Substitutions in a nanobody against a DUF402 domain-containing protein

The target is a DUF402 domain-containing protein from Mycobacterium paragordonae, and the binder is a nanobody. Residues are numbered sequentially along each chain as shown.

Target sequence: MRAVDEYVVHPWGLYLARPTPGREQFHYLESWLLPSLGLRATVFHFNPGHERNHDFYLDIGEYTSGRTVWRSEDHYLDIEVRTGGGADLADVDELLDAVHQGLLSQDVAELAIRRAVTAIDGLARNGYDLAAWLTGKGMTLGWHASGAKTIPSQ

Starting nanobody sequence: QVQLQESGGGLVQAGGSLRLSCAASGTISSNNSMGWYRQAPGKERELVASISSSGRAYYADSVKGRFTISRDNAKNTVYLQMNSLKPEDTAVYYCAVLFEDDETGDEIFLYWGQGTQVTVSS

Predicted starting complex, target first:
């Protein structure tokens, strides 16, 4: 089990922040699970030389809240968000391959696509500002103030 | 397994103070975040305060400046000092700790205490 440094639980979402030991690309992550939108929004804290050009990484999936357990199921699609700049949908080919191979039903794939389109539309209407979009939906996201994190980030 | 035991609740007049304690036992370590949540009748359970393994505290806006969370890692115990209590603070207060499953990453486990009643009379 991976220790979590910080967490916040709401009926609408769950935030967690933790170190990522053993990962080459990044040393820390912060995530919000958002069941009603089918999204996990993540801020990666990249190691030097591994920086990416996105502010947020959105995983499309099924996220289920619970009193004692929250569950996630990845549905292949992801969105890279650049605040004020754009949103790039990825892995459509992986989704289609999964449906072709019978790893994912057509109905679940349709839902994943609709959730991705809804997210891109919401972002576009809000200047590609994730916080502005989600605050407008009553889901005010908090993140670490400076991105300063655990001991490994120093 | 993780076991959480809250104590320190009770009846207090508005403007008064209470101190809640949550002792953790079982497979928990001082490296975990711990938090206090509350639930008033007919309302959803809401975060009050949390404290990271490094001691960074996080507070709901409704309690900032009045409540203080702290921890004693030697005792695996977290405390909530509640000052300037208001009738709106009346609720059952729950201690919680959170783990993420490192095998798959598909599950996040929340362990809750049984709760302690706080009642603030006007």
């Amino acid at each position: 089990m991976r220790a979590v440094d910080e967490y916040v639980v709401h009926p609408w979402g769950l935030y967690l922040a933790r170190p990522t030991p053993g990962r080459e690309q990044f040393h820390y992550l912060e995530s919000w699970l958002l069941p009603s939108l089918g999204l996990r929004a993540t801020v990666f804290h990249f190691n030097p030389g591994h920086e990416r050009n996105h502010d947020f990484y959105l995983d499309i999936g099924e996220y289920t809240s619970g009193r004692t357990v929250w569950r996630s199921e990845d549905h292949y699609l992801d969105i890279e968000v650049r605040t004020g700049g754009g949103a790039d949908l990825a892995d459509v080919d992986e989704l289609l391959d999964a449906v072709h191979q019978g790893l994912l039903s057509q109905d679940v794939a349709e839902l994943a696509i609709r959730r991705a389109v809804t997210a891109i539309d919401g972002l576009a209407r809000n200047g590609y500002d994730l916080a502005a979009w989600l605050t407008g939906k009553g889901m005010t996201l908090g993140w670490h103030a400076s991105g300063a994190k655990t001991i490994p980030s120093q | 397994q993780v076991q959480l035991q809250e104590s320190g609740g009770g009846l207090v007049q508005a403007g008064g103070s209470l101190r809640l304690s949550c002792a953790a036992s079982g497979t928990i370590s001082s490296n975990n975040s711990m938090g206090w949540y509350r639930q008033a009748p007919g309302k959803e359970r809401e975060l009050v305060a949390s404290i990271s393994s490094s001691g960074r505290a996080y507070y709901a806006d409704s309690v900032k400046g009045r409540f203080t969370i702290s921890r004693d890692n030697a005792k695996n115990t977290v405390y909530l000092q509640m000052n300037s209590l208001k009738p709106e603070d009346t609720a059952v207060y729950y201690c919680a700790v959170l783990f993420e499953d490192d095998e798959t990453g598909d599950e996040i486990f929340l362990y809750w205490g049984q709760g302690t009643q706080v009642t603030v009379s006007s």

Every structure described here is a model, and every effect on binding is a computed verdict, drawn from how a structure prediction model scored the interface, not a laboratory measurement.

The first mutant carried two substitutions, Y58L in CDR2 and G105P in CDR3. Together they were predicted to be strongly beneficial, and the double mutant became the incumbent. Y58 had made only marginal contact with the target's V8, whereas L58 packed against the target's E6. G105 had lain loosely near R40 and S72; P105 made a backbone hydrogen bond to R2. The modelled pose also shifted, bringing the binder's L98 onto V9 and its E100 into a hydrogen bond with Y7, while the backbone bonds from G35 and A96 to Y7 disappeared. Proline stiffens a loop, which may have helped, but the two substitutions were not separated.

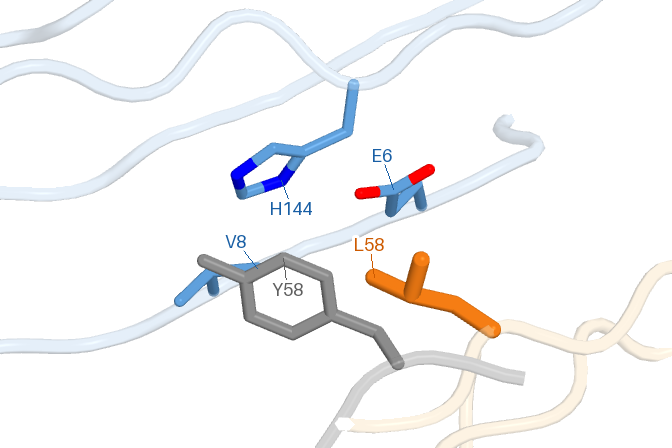
Close-up of Y58L, with the old side chain in gray, the new one in orange and the target's E6, V8 and H144 in blue. The close-ups each come from a single predicted structure, whose polar contacts are dashed; a bond that most other predictions lack is treated as absent in the text.

The next mutant combined S29V in CDR1 with I108M in CDR3. The pair was predicted to be strongly deleterious, so the incumbent stayed. S29 had packed on the target's M1, and V29 found no stable partner. I108 had packed on Y7 and L14; M108 covered L14, L16 and L33 and kept the backbone hydrogen bonds with W70. The pose moved, and the binder's R56 lost its salt bridge with D5. Methionine is as greasy as isoleucine but longer and unbranched, so a poorer fit is one possible reason, though V29 could have contributed.

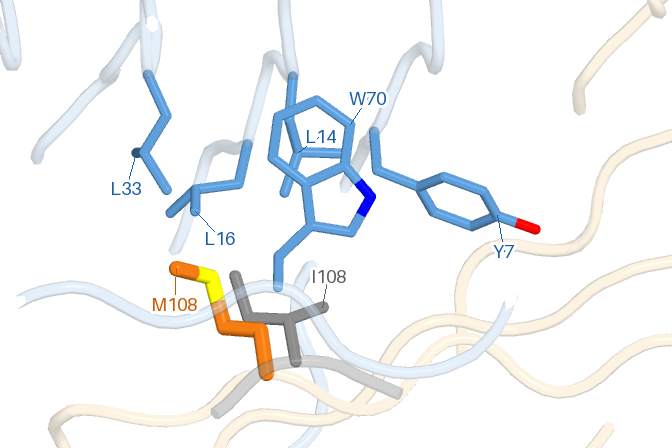
Close-up of I108M, with the target's Y7, L14, L16, L33 and W70.

D106Y, a single substitution in CDR3, was then made in the incumbent. It was predicted to be strongly deleterious and was not kept. Both D106 and Y106 paired with the target's S72 through backbone hydrogen bonds, so that link was not what changed. The pose shifted, and the binder's L98 came away from V9. The contacts explain little of so large an effect; the loss of a negative charge near a target surface rich in arginine is a plausible inference.

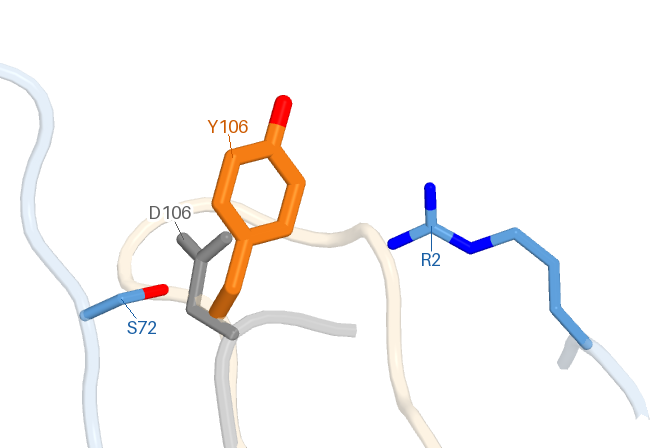
Close-up of D106Y, with the target's R2 and S72.

Another CDR3 aspartate was replaced in D102Y. This mutant was predicted to be neutral, and the incumbent was retained. D102 had packed on the target's M1 and hydrogen-bonded to its backbone, while Y102 held no stable contact at all. That the loss cost so little suggests that this contact, at the edge of the modelled interface, contributed little.

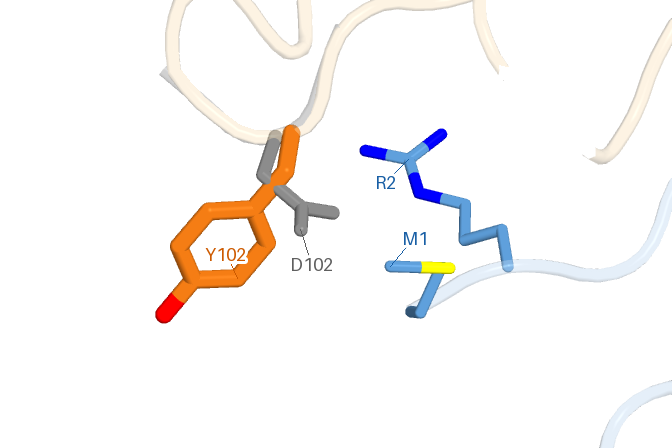
Close-up of D102Y, with the target's M1 and R2.

S29G in CDR1 and Y111F in CDR3 were tested together. The combination was predicted to be neutral, and neither substitution was carried forward. G29 gave up the packing of S29 on the target's M1. F111 packed on T68 just as Y111 had, which suggests that the aromatic ring, rather than the tyrosine hydroxyl, made that contact.

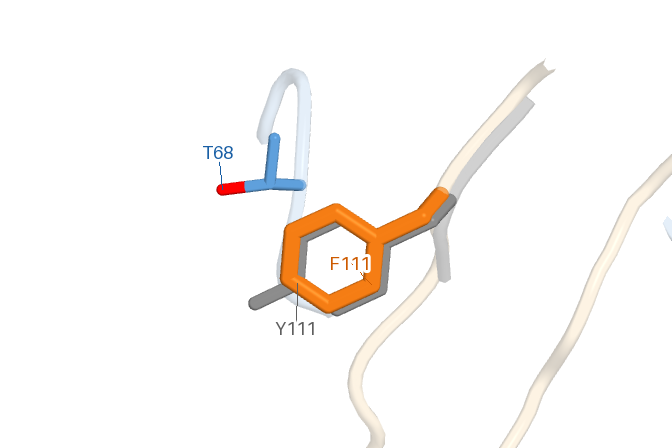
Close-up of Y111F, with the target's T68.

Two neighbours in CDR2 were changed in the next mutant, R56H and A57Q. The pair was predicted to be beneficial, and this mutant became the new incumbent. R56 had packed on the target's D5 and formed a salt bridge with it. H56 lost the salt bridge but lay against both D5 and E6. Neither A57 nor Q57 had a stable target contact. The contacts do not show why giving up a salt bridge should help, and the share owed to each substitution is unknown.

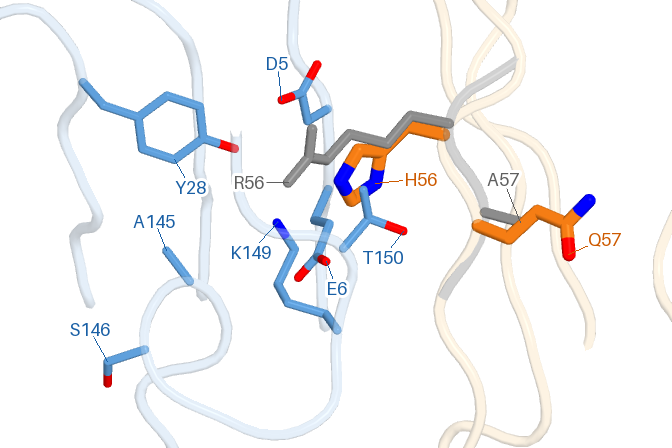
Close-up of R56H and A57Q, with the target's D5, E6, Y28, A145, S146, K149 and T150.

D106Q and L110A, both in CDR3, were introduced together into this new incumbent. The double mutant was predicted to be strongly deleterious and was set aside. Q106 preserved the backbone hydrogen bonds with the target's S72, and A110 preserved those with T68. However, L110 had packed on V9, and the smaller A110 touched Y7 instead. The pose shifted, and the binder's Y37 lost both its packing on V9 and its hydrogen bond to that residue's backbone. A shortened greasy side chain and a lost negative charge are both candidate causes, and this mutant cannot tell them apart.

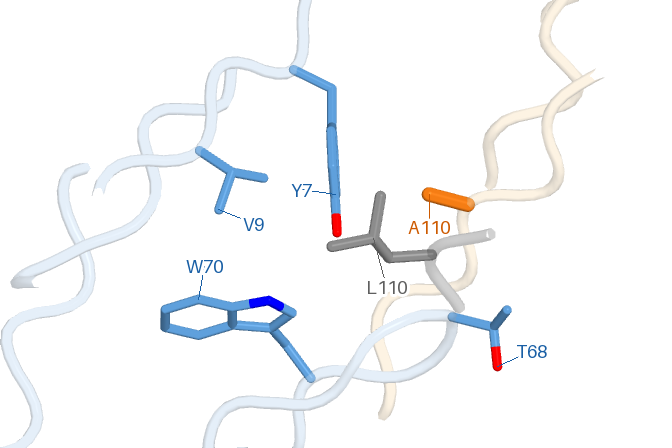
Close-up of L110A, with the target's Y7, V9, T68 and W70.

S54G in CDR2 was paired with I108T in CDR3. The outcome was predicted to be strongly deleterious, leaving the incumbent in place. Position 54 had no stable target contact before or after. T108 still packed on the target's Y7 and L14 and kept its backbone hydrogen bonds with W70, but the binder's E100 lost its hydrogen bond to Y7. Threonine is branched like isoleucine but smaller and more polar, so weaker burial against a greasy patch is a reasonable inference for position 108.

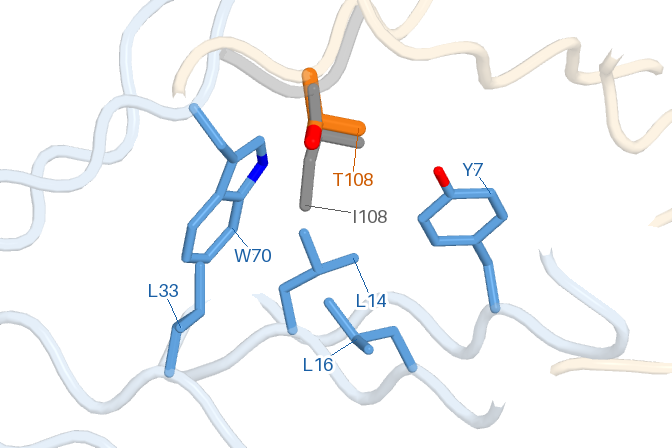
Close-up of I108T, with the target's Y7, L14, L16, L33 and W70.

F109L was tried on its own in CDR3. It was predicted to be strongly deleterious and was rejected. Both F109 and L109 packed on the target's V69, so the direct contact survived. The losses lay elsewhere in the loop: L98 no longer packed on V9, E100 no longer hydrogen-bonded to Y7, and D102 no longer reached the backbone of M1. The damage may therefore have come from a disturbed loop more than from the contact with V69.

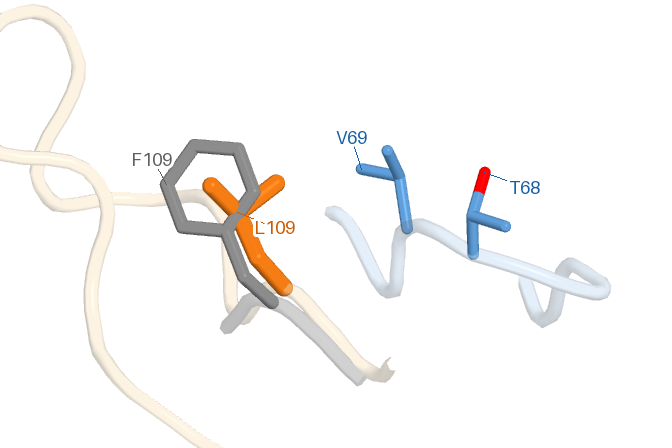
Close-up of F109L, with the target's T68 and V69.

D106Y returned in the new background, this time joined by Y111S. The pair was predicted to be strongly deleterious, and the incumbent remained. Before the change, D106 had paired with the backbone of the target's S72, and Y111 had packed on T68. The model did not place the mutant with confidence, so no new contacts can be read from it. D106Y had already fared badly alone in an earlier background, but the effect of removing the aromatic ring at position 111 was not isolated.

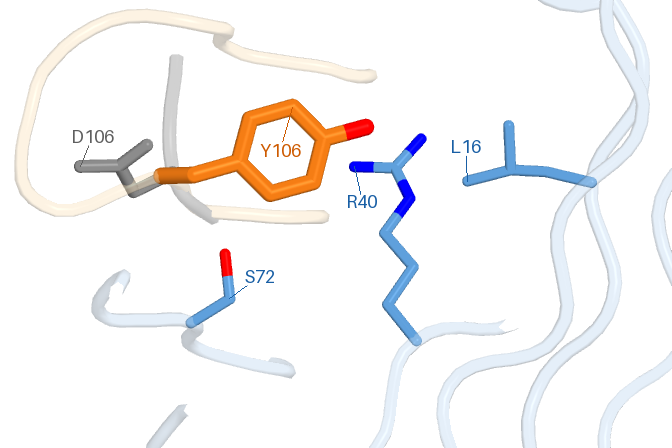
Close-up of D106Y, with the target's L16, R40 and S72.

H56Y revisited CDR2. It was predicted to be deleterious, and H56 was kept. H56 had packed on the target's D5 and E6. Y56 kept both contacts, added a hydrogen bond to E6 and spread over G147, A148 and K149. The contacts alone would suggest an improvement, so they do not explain the verdict; a larger contact area was evidently not enough.

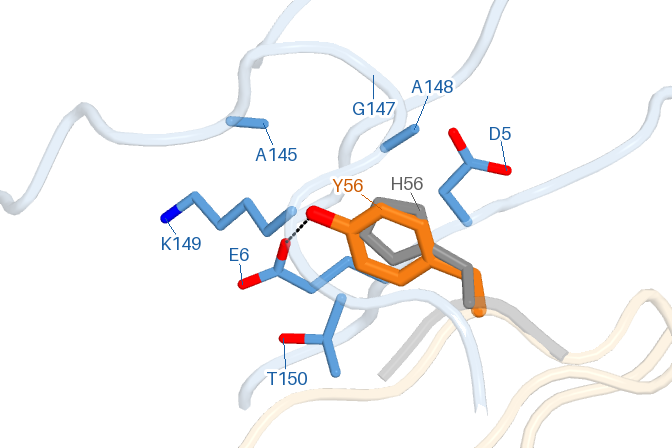
Close-up of H56Y, with the target's D5, E6, A145, G147, A148, K149 and T150.

S33V replaced a small polar residue in CDR1 with a greasy one. It was predicted to be beneficial, and V33 joined the incumbent. S33 had packed only on the target's Y7, whereas V33 packed on V4, E6 and Y7. In the same model, the binder's H56 gained a hydrogen bond to E6, and W112 packed on V9. Because this was a single substitution, the gain can be assigned to it, and better greasy contact with V4 and Y7 is the likely reason.

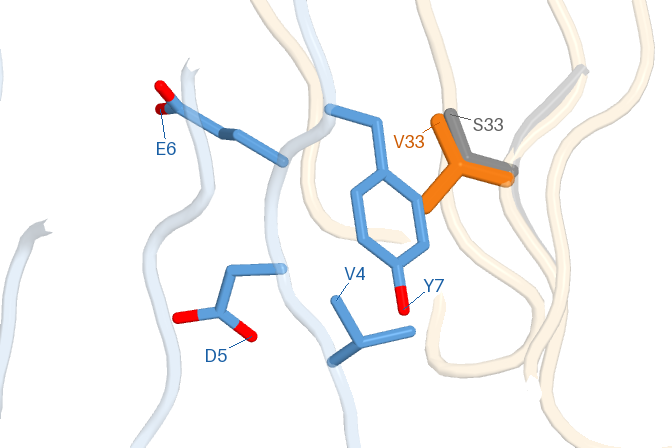
Close-up of S33V, with the target's V4, D5, E6 and Y7.

D101N and F109L, both in CDR3, were combined in the V33 background. The pair was predicted to be neutral and was not adopted. D101 had only grazed the target's M1, and N101 had no stable contact. F109 had packed on V69, while L109 made only slight contact with T68 and V69, and the binder's W112 lost its packing on V9. F109L had looked far more harmful earlier; whether V33 or N101 softened its effect cannot be settled from these mutants.

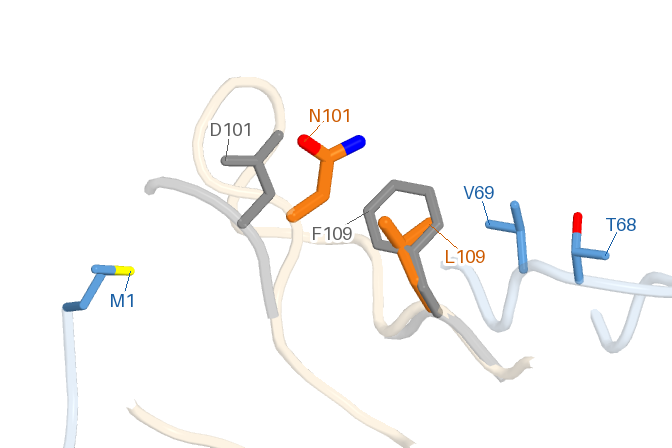
Close-up of F109L and D101N, with the target's M1, T68 and V69.

S52N was a single substitution in CDR2. It was predicted to be neutral, so S52 stayed. S52 had packed on the target's D5. N52 kept that packing and added hydrogen bonds to D5 and to the backbone of V4, but the binder's V33 lost its contact with E6. The new polar bonds may have been offset by that loss, or by the cost of stripping water from the asparagine.

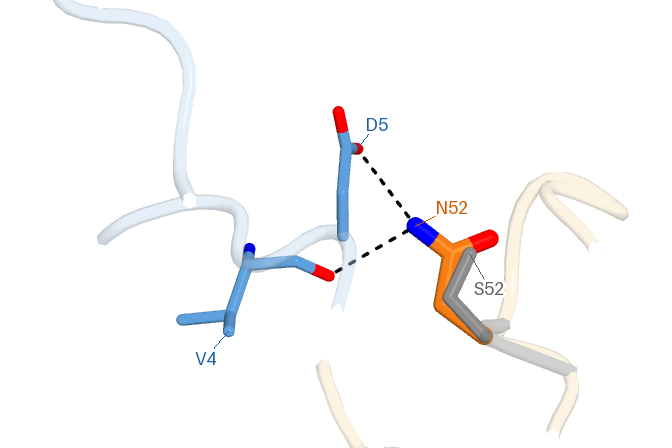
Close-up of S52N, with the target's V4 and D5.

L110K placed a charged side chain in CDR3. It too was predicted to be neutral, and the incumbent was unchanged. L110 had packed on the target's V9. K110 gave up that contact but packed on T68 and W70 and hydrogen-bonded to S65 and to the backbone of G66. The backbone hydrogen bonds with T68 remained. A long side chain with a polar end appears to have found enough new partners to replace the greasy contact.

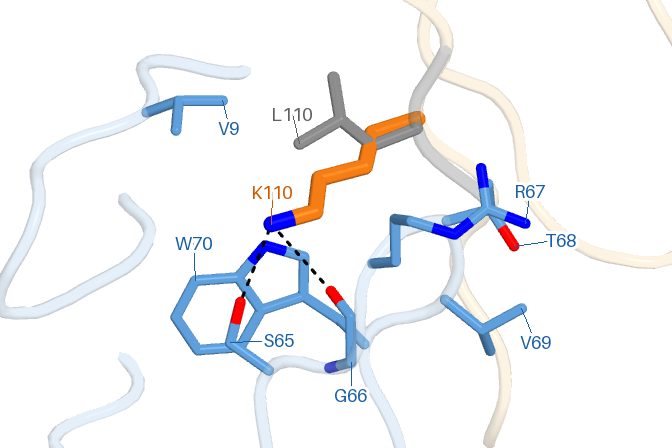
Close-up of L110K, with the target's V9, S65, G66, R67, T68, V69 and W70.

V33H in CDR1 was joined with D102N in CDR3. The double mutant was predicted to be deleterious, and both original residues were retained. V33 had packed on the target's V4, E6 and Y7. H33 packed on V4, D5 and Y7 and hydrogen-bonded to the backbones of V4 and D5. N102 still packed on M1 but lost the hydrogen bond to its backbone. Histidine is more polar than valine, which may suit this spot less well, although the contribution of N102 was not separated.

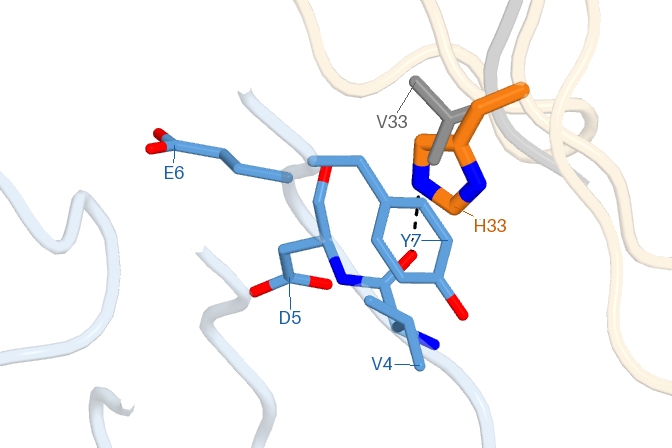
Close-up of V33H, with the target's V4, D5, E6 and Y7.

S52W in CDR2 was combined with L98F in CDR3. The pair was predicted to be strongly deleterious, and the incumbent stood. S52 had packed on the target's D5, and L98 on Y7 and V9. The model gave no trustworthy placement for the mutant, so its contacts cannot be compared. Both substitutions add aromatic bulk, and crowding is a possible cause, but neither was tested alone.

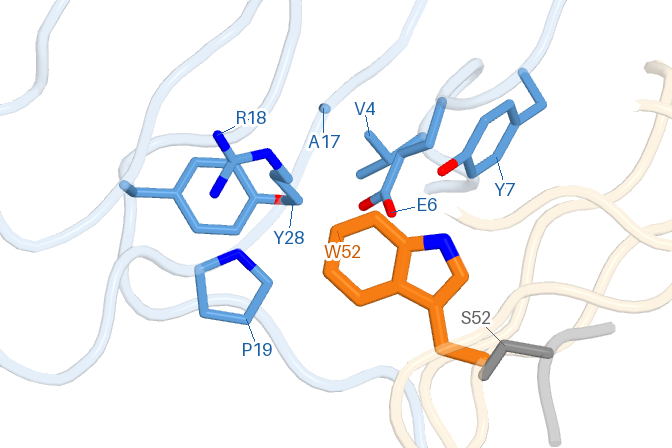
Close-up of S52W, with the target's V4, E6, Y7, A17, R18, P19 and Y28.

The best design overall was therefore the incumbent carrying S33V, R56H, A57Q, Y58L and G105P, and it was predicted to be strongly beneficial relative to the starting nanobody.

Best nanobody sequence: QVQLQESGGGLVQAGGSLRLSCAASGTISSNNVMGWYRQAPGKERELVASISSSGHQLYADSVKGRFTISRDNAKNTVYLQMNSLKPEDTAVYYCAVLFEDDETPDEIFLYWGQGTQVTVSS

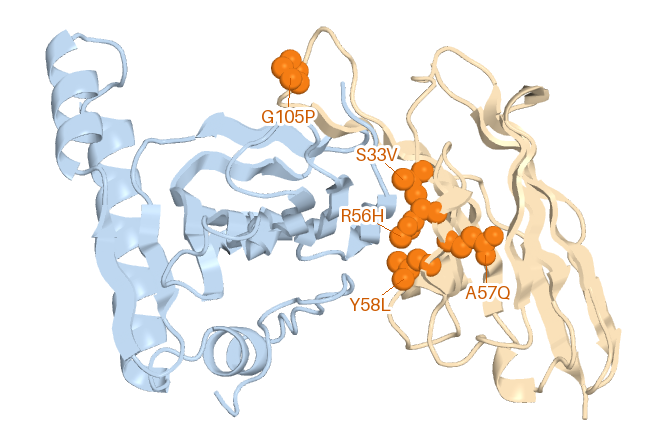
The whole complex, with the target in pale blue, the binder in pale orange and the side chains that differ from the start shown as orange spheres.

For this target, the predictions favor a CDR3 that runs along the stretch from T68 to S72, with D106, I108 and L110 pairing through their backbones. Backbone pairing alone was not enough, since several poor mutants kept it. At position 108, isoleucine is favored over methionine or threonine, though both came with a second substitution. At 106, aspartate is favored: tyrosine failed alone, and glutamine failed alongside L110A. Position 110 tolerated lysine as well as leucine, while alanine remains doubtful. F109 is the cautious choice, because leucine was harmful alone but neutral beside N101 in the V33 background. An aromatic residue at 111 looks suitable, and D102 appears replaceable. E107, which forms a salt bridge with the target's R71, was never varied.

Around the target's V4 to Y7, the predictions favor a compact greasy residue at 33, with valine better than serine. They favor histidine over tyrosine at 56, and H56 with Q57 over R56 with A57. Leucine at 58 and proline at 105 are favored as a pair. At 52, serine and asparagine looked equivalent. What to avoid, on these predictions, is losing the acid at 106, altering the isoleucine at 108, or assuming that more contacts or hydrogen bonds must mean stronger predicted binding.